# Fitting a helical minibinder to an aromatic and polar surface

The site considered here, on phosphoribosylglycinamide formyltransferase from Actinomycetes, mixes aromatic rings with charged side chains and exposed loop backbone. A binder must cover the rings without leaving polar groups cut off from water and short of partners. We examine this problem with a 90-residue minibinder that faces the site mainly through helices 1 and 4.

Target sequence: MTTWEDVVRLASELPEVEASTWYRTPALKVAGKGFARLRTEAEGGLVVLCGHDEKAALLDSGDAAFFTTPHYDGHGMVIVDLDRVDVDQLRELLEEAWRLRAPRRLLT

Starting binder: GVTVQEYTAEDINDIVNDLAVYLEQHGISLRETREIVEAFLAEHRGRTFANSEEMGRAIAEQFGFPKEMARMSGKLLFRLLEEAEAAARQ

This is the structural model for those sequences.
Amino acid sequence: MTTWEDVVRLASELPEVEASTWYRTPALKVAGKGFARLRTEAEGGLVVLCGHDEKAALLDSGDAAFFTTPHYDGHGMVIVDLDRVDVDQLRELLEEAWRLRAPRRLLT
Amino acid sequence: GVTVQEYTAEDINDIVNDLAVYLEQHGISLRETREIVEAFLAEHRGRTFANSEEMGRAIAEQFGFPKEMARMSGKLLFRLLEEAEAAARQ
Repeated sequence: MTTWEDVVRLASELPEVEASTWYRTPALKVAGKGFARLRTEAEGGLVVLCGHDEKAALLDSGDAAFFTTPHYDGHGMVIVDLDRVDVDQLRELLEEAWRLRAPRRLLT
Repeated sequence: GVTVQEYTAEDINDIVNDLAVYLEQHGISLRETREIVEAFLAEHRGRTFANSEEMGRAIAEQFGFPKEMARMSGKLLFRLLEEAEAAARQ
């Protein structure tokens, strides 16, 4: 079982990550740009920025940890069930999401 | 339908940050996305959009976006404004 505290701990290994809010729920930002957001308890899951090809692959994989809703169709975000996701895979997803929003100076 | 209202700075920041996820893929920076959102809201304040397609057409007319980019921007912005209205109703 992965908690929000675990998500923050994994992401804090990345340069200039800030825990913040986005739509009044906990979020991760780099240089003021959100790359992950915890949904409300009622909604569930962690929204993570994700390239369209990777999102399609995750959703097609048959891994129940990954899902979407109509709100996110066509949008570069996937929802991660923190009760199901492998922690090493989550770390990789957070790094890739961060990489999508990080300033170029951090990507060298 | 969605009626374009006055939004808090926090709501505008959230909307801009979300819409920028899409627009940055098309070379439009976060700063430029904010300018677009603020200009759109100012131009259409008080206007009611029946659906996202109408909003997409208004975006295309105002900013000259390619058809698919305008359609997707309209879909995202309409939904984001809907959510801001729901949150504001108390």

All structures and all verdicts on binding are computed, not measured. Each mutant is built from, and compared with, the best design so far, called the template. Target residues are identified as such, and all others belong to the binder.

## 1. A84I

A84, on helix 4, has no steady contact with the target. Replacing it with isoleucine is expected to reduce affinity, so the starting design remains the template. The mutant has no reliable bound structure, and the contacts do not explain the loss.

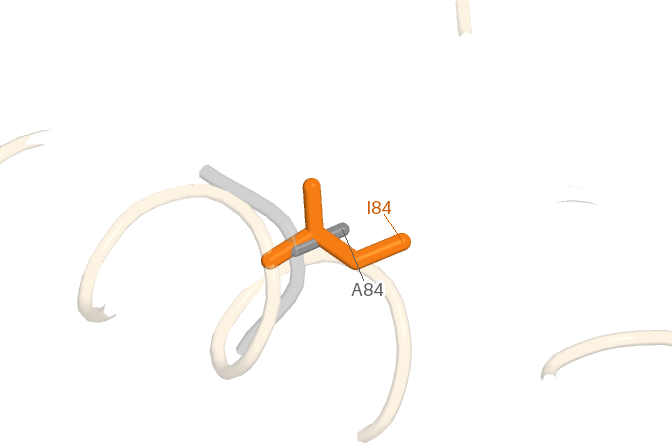
A84I is overlaid on the template's pose, old side chain gray and new orange, with no target residue (blue in close-ups) near enough to draw. Here and below, any dashes link polar atoms that lie close in one sampled model; the text counts only contacts that most of the models share.

## 2. D14Y/M72H

D14 on helix 1 lies against target W22 and Y23 and makes backbone hydrogen bonds there, while M72 on helix 4 touches target G74 and H75. The double mutant ranks worse and is set aside. Its placement is uncertain. Tyrosine may crowd a closely fitted spot, but either mutation could be responsible.

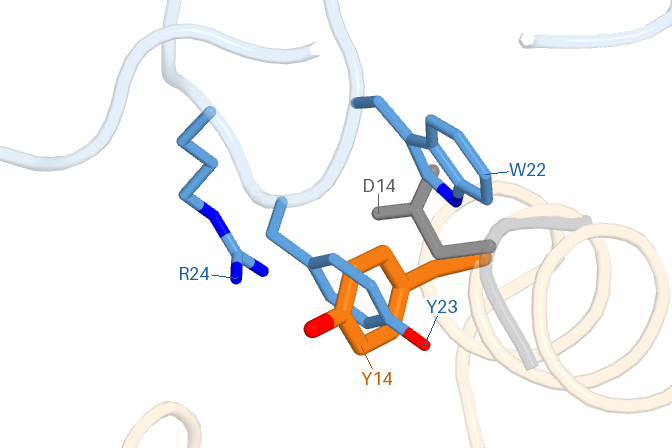
D14Y is overlaid on the template's pose beside target W22, Y23 and R24.

## 3. D11E/D14S

D11 on helix 1 forms a salt bridge with target R24, one turn from where D14 meets target W22 and Y23. Lengthening the first side chain and shortening the second is predicted to weaken binding, and neither change is kept. No dependable pose emerges. Glutamate preserves the charge at position 11, so the cost may lie in its longer reach or in the loss of the D14 carboxylate.

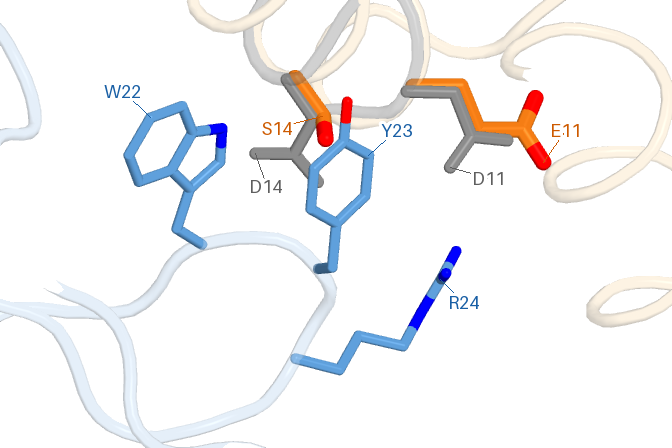
D11E and D14S are superimposed on the template's pose near target W22, Y23 and R24.

## 4. L80K

L80 on helix 4 rests against target Y23. With lysine here the design ranks worse, leaving the template unchanged. The new contacts cannot be assigned with confidence, but a long, positively charged side chain may be poorly accommodated beside this ring, whose neighbor is target R24.

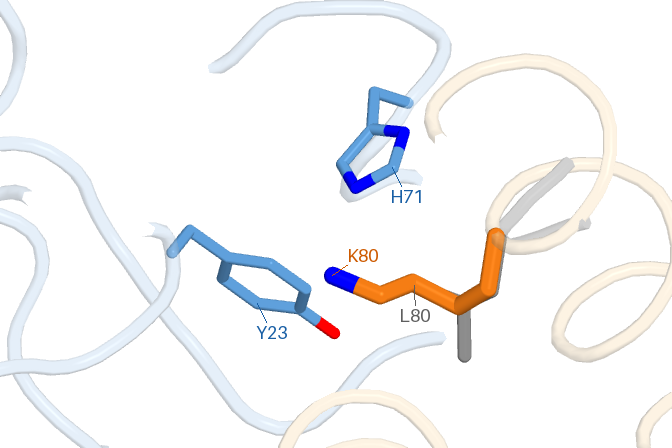
L80K is overlaid on the template's pose with target Y23 and H71.

## 5. N17M

N17 on helix 1 touches target W22 and hydrogen bonds to target R101 and the backbone of target G32 and G34. The methionine mutant is predicted to bind worse and is dropped. Although its pose is unresolved, a plausible cause is that methionine cannot replace an amide that both donates and accepts hydrogen bonds.

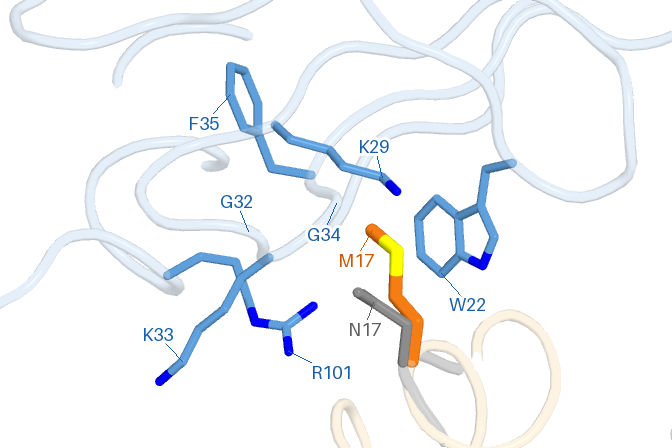
N17M is placed on the template's pose among target W22, K29, G32, K33, G34, F35 and R101.

## 6. D18L/R79S

D18 on helix 1 contacts target W22 and Y23 and hydrogen bonds to target Y23 and H75. R79 on helix 4 leans on target H71. Together the mutations are expected to reduce affinity, so the template stands. No trustworthy complex results. Leucine gives up side-chain hydrogen bonding and serine gives up reach, and either loss may matter.

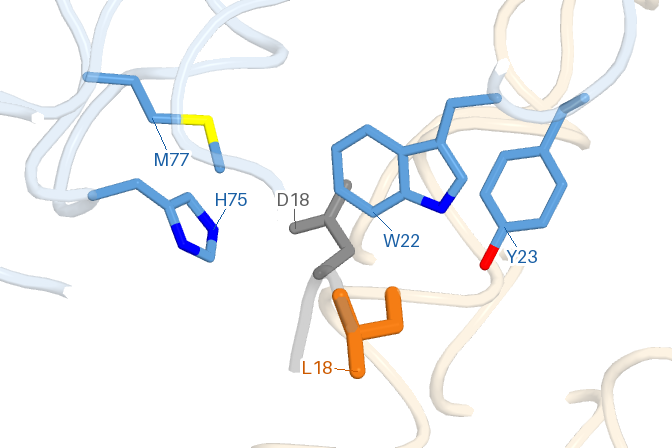
D18L is shown with target W22, Y23, H75 and M77.

## 7. L80D/E83D

On helix 4, L80 contacts target Y23, whereas E83 only grazes target H71. The mutant with aspartate at both positions ranks better and becomes the template.

D80 hydrogen bonds to target Y23, and both D83 and A87 settle against that residue. On helix 1, D18 gains contact with target H75 but loses its packing against target W22, and D14 and D18 each lose a hydrogen bond to target Y23. Shorter side chains may let helix 4 approach the tyrosine more closely, though the two contributions cannot be separated.

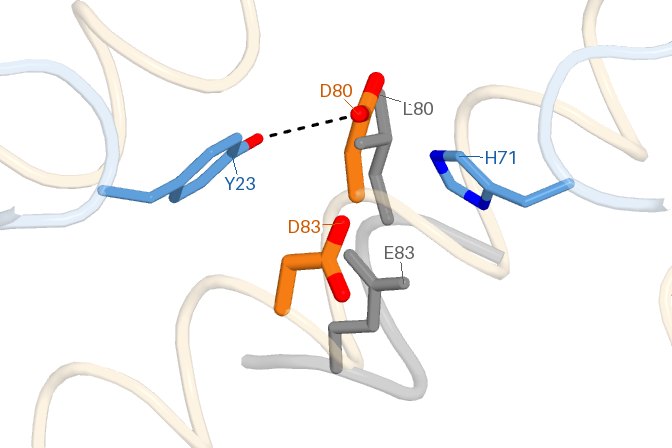
L80D and E83D are shown with target Y23 and H71.

## 8. D80F/A84I

D80 hydrogen bonds to target Y23, and A84 scarcely reaches target Y23 and R24. Installing two large hydrophobic residues is expected to enhance affinity greatly, and both are carried forward.

The binder shifts, with F80 against target Y23 and I84 against target Y23 and R24. D14 gains a salt bridge to target K29 and trades a backbone hydrogen bond from target W22 to Y23. D18 now hydrogen bonds to target W22, while N17 loses its contacts with target W22 and G34.

Burial of the tyrosine ring probably contributes to the gain. Since A84I alone ranks worse in the starting design, its effect may depend on its neighbors, and neither mutation can be given sole credit.

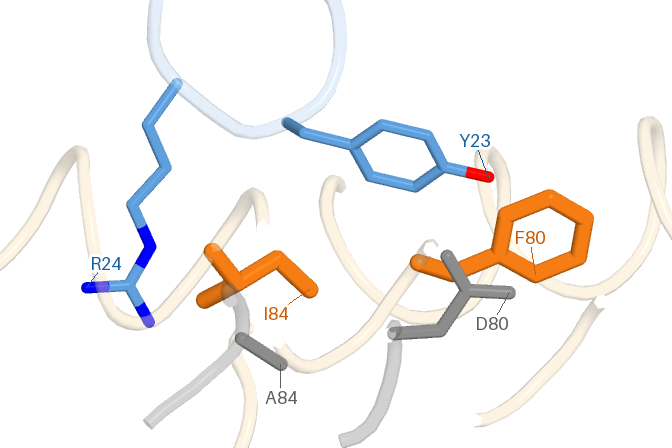
D80F and A84I appear beside target Y23 and R24.

## 9. F80I

F80 lies against the ring of target Y23. With isoleucine in its place the design is predicted to bind better, and it takes over as the template.

I80 keeps the tyrosine contact. D83 leaves target Y23 to touch target H71 and hydrogen bond to target Y72, and E10 gains a hydrogen bond to target T21. Hydrogen bonds from D14 to the target Y23 backbone and from R79 to target H75 disappear. A more compact hydrophobic residue seems to cover the ring while leaving its neighbors room to find partners.

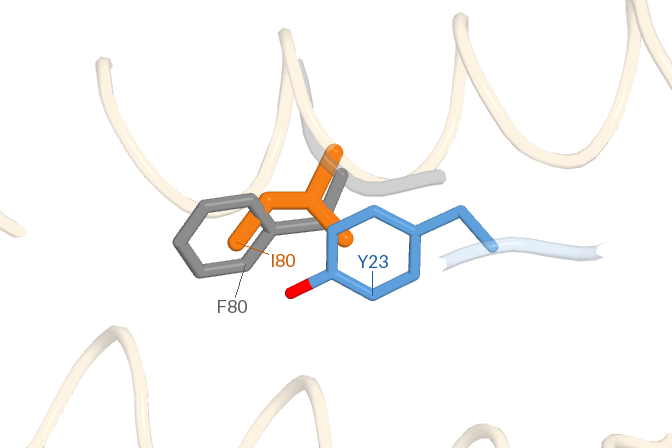
F80I is shown next to target Y23.

## 10. T8Q/R79T

T8, in a loop, has only glancing contact with target R24, whereas R79 now stretches across target H71, Y72, H75 and M77. This mutant ranks far worse and is discarded. Q8 remains peripheral, and T79 reaches only target H71. K75 gains a hydrogen bond to the target D73 backbone, but V21 loses contact with target R101. Loss of the broad arginine contact is a likely cause, although T8Q may contribute.

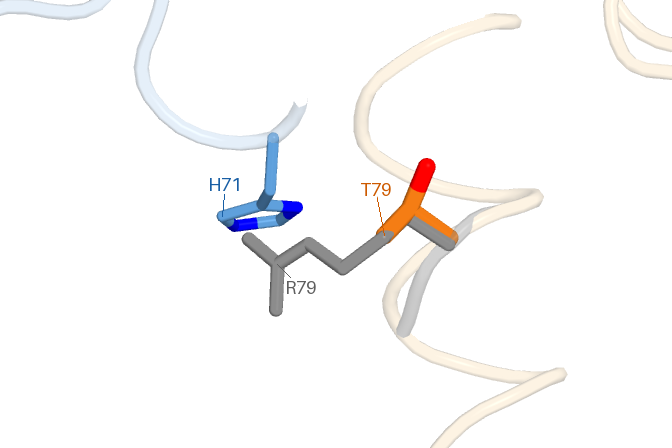
R79T is shown with target H71, the earlier binder overlaid on the new pose.

## 11. R79S

Here R79, spanning target H71, Y72, H75 and M77, is changed alone. Serine is expected to reduce affinity, so arginine stays. S79 merely brushes target H71 and H75. Although K75 again bonds to the target D73 backbone, D83 loses its hydrogen bond to target Y72 and sits near the like charge of target E43. The long arginine may therefore both cover the surface and help position D83.

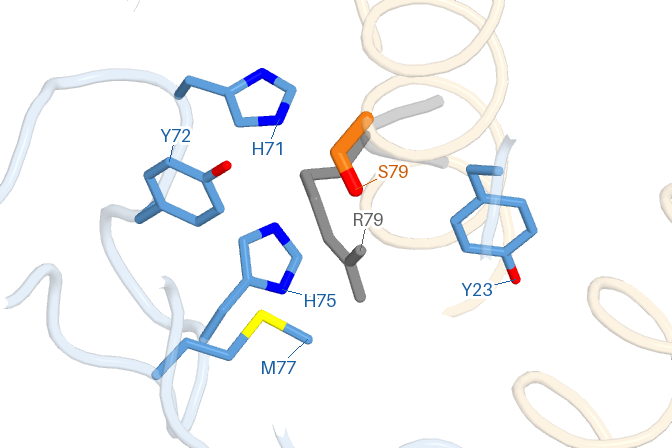
R79S is shown among target Y23, H71, Y72, H75 and M77.

## 12. D14M/V21G

On helix 1, D14 contacts target W22 and Y23 and pairs with target K29, while V21 touches target R101. Predicted binding is far worse, and the template is retained. The mutant cannot be placed reliably. Methionine cannot form the salt bridge, and glycine removes packing and tends to destabilize helices, so either could account for the decline.

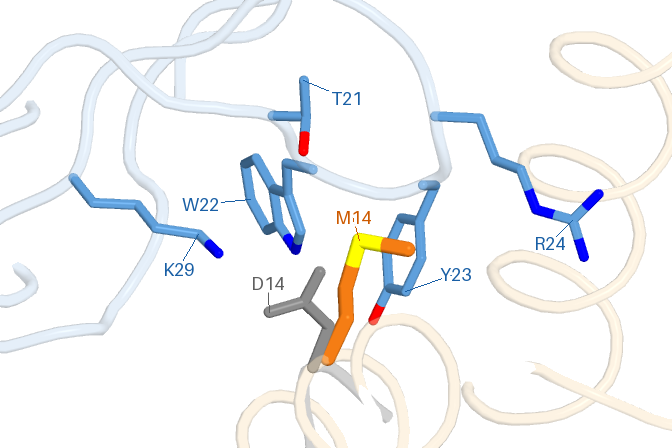
D14M is overlaid on the template's pose with target T21, W22, Y23, R24 and K29.

## 13. I84K

I84 sits with I80 against target Y23. Lysine at this position ranks far worse and is not adopted. No convincing pose is available, but the mutation probably trades hydrophobic cover for a positive charge close to target R24.

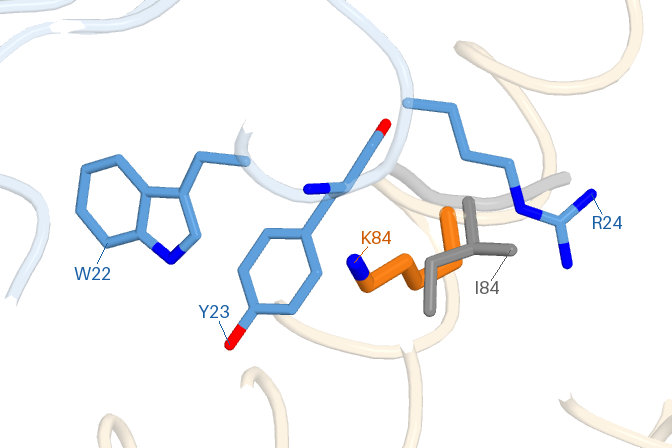
I84K is superimposed on the template's pose near target W22, Y23 and R24.

## 14. I15W/K75L

I15 on helix 1 just skims target Y23. K75 on helix 4 lies along target G74 and H75 and hydrogen bonds to the backbone of that glycine. The pair is expected to reduce affinity sharply, so the template is unchanged.

W15 still hardly meets the tyrosine. L75 keeps the packing and makes a backbone hydrogen bond to target H75, but the bond to target G74 is gone. D83 also loses its packing against target H71 and its bond to target Y72. The polar contacts of helix 4 appear disturbed, though by which mutation is unclear.

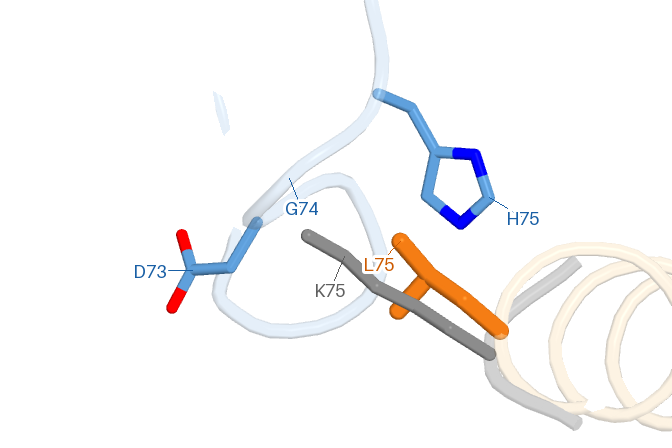
K75L is shown with target D73, G74 and H75.

## 15. D83V

D83 touches target R37 and H71 and hydrogen bonds to target H71 and Y72. The valine mutant is predicted to bind far worse and is rejected. V83 contacts target Y23 instead, and A87 loses touch with target R24. D14 and R79 recover hydrogen bonds to the target Y23 backbone and target H75, respectively, but these apparently cannot make up for the missing carboxylate.

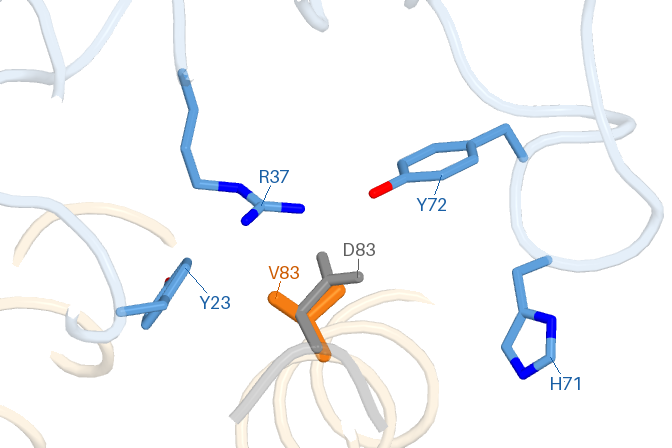
D83V is shown with target Y23, R37, H71 and Y72.

## 16. D83M

Methionine offers a longer, flexible side chain where D83 meets target R37, H71 and Y72. It too ranks far worse, and aspartate remains. The pose is uncertain, but poor results with two differently shaped nonpolar residues suggest that this spot needs polar chemistry.

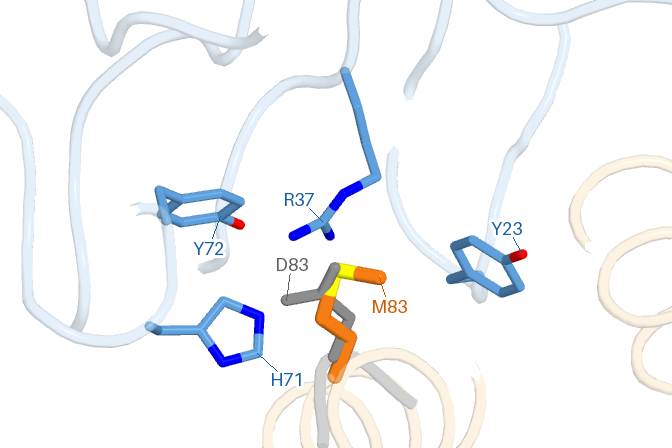
D83M appears with target Y23, R37, H71 and Y72.

## What the target wants from a binder

The best design is mutant 9, which differs from the start by L80I/E83D/A84I. It ranks far better than the starting binder, and its interface is predicted with confidence.

Final binder: GVTVQEYTAEDINDIVNDLAVYLEQHGISLRETREIVEAFLAEHRGRTFANSEEMGRAIAEQFGFPKEMARMSGKLLFRILEDIEAAARQ

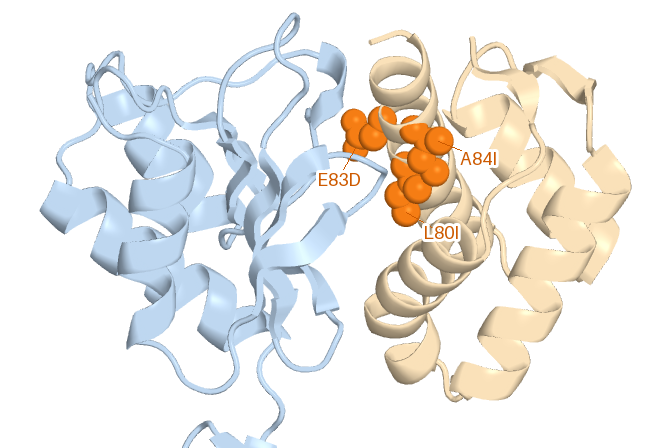
The final complex shows the target in pale blue and the binder in pale orange, with side chains that differ from the start as orange spheres.

The predictions favor a helix 4 that combines two kinds of chemistry. Branched hydrophobic residues at positions 80 and 84 together cover target Y23. Beside them, a short carboxylate at 83 hydrogen bonds to target H71 and Y72, a long arginine at 79 spans target H71, Y72, H75 and M77, and lysine at 75 reaches the loop backbone.

On helix 1, they favor keeping aspartates at 11 and 14, opposite target R24 and K29, and at 18, against target W22 and Y23, along with valine at 21. That evidence is less direct, because these positions change only in double mutants. Asparagine at 17 is preferred to methionine, at least in the starting design.

The predictions disfavor lysine at 80 or 84, a short side chain at 79 and a nonpolar one at 83. They favor hydrophobic cover over the ring of target Y23, with the surrounding hydrogen bonds and salt bridges left intact.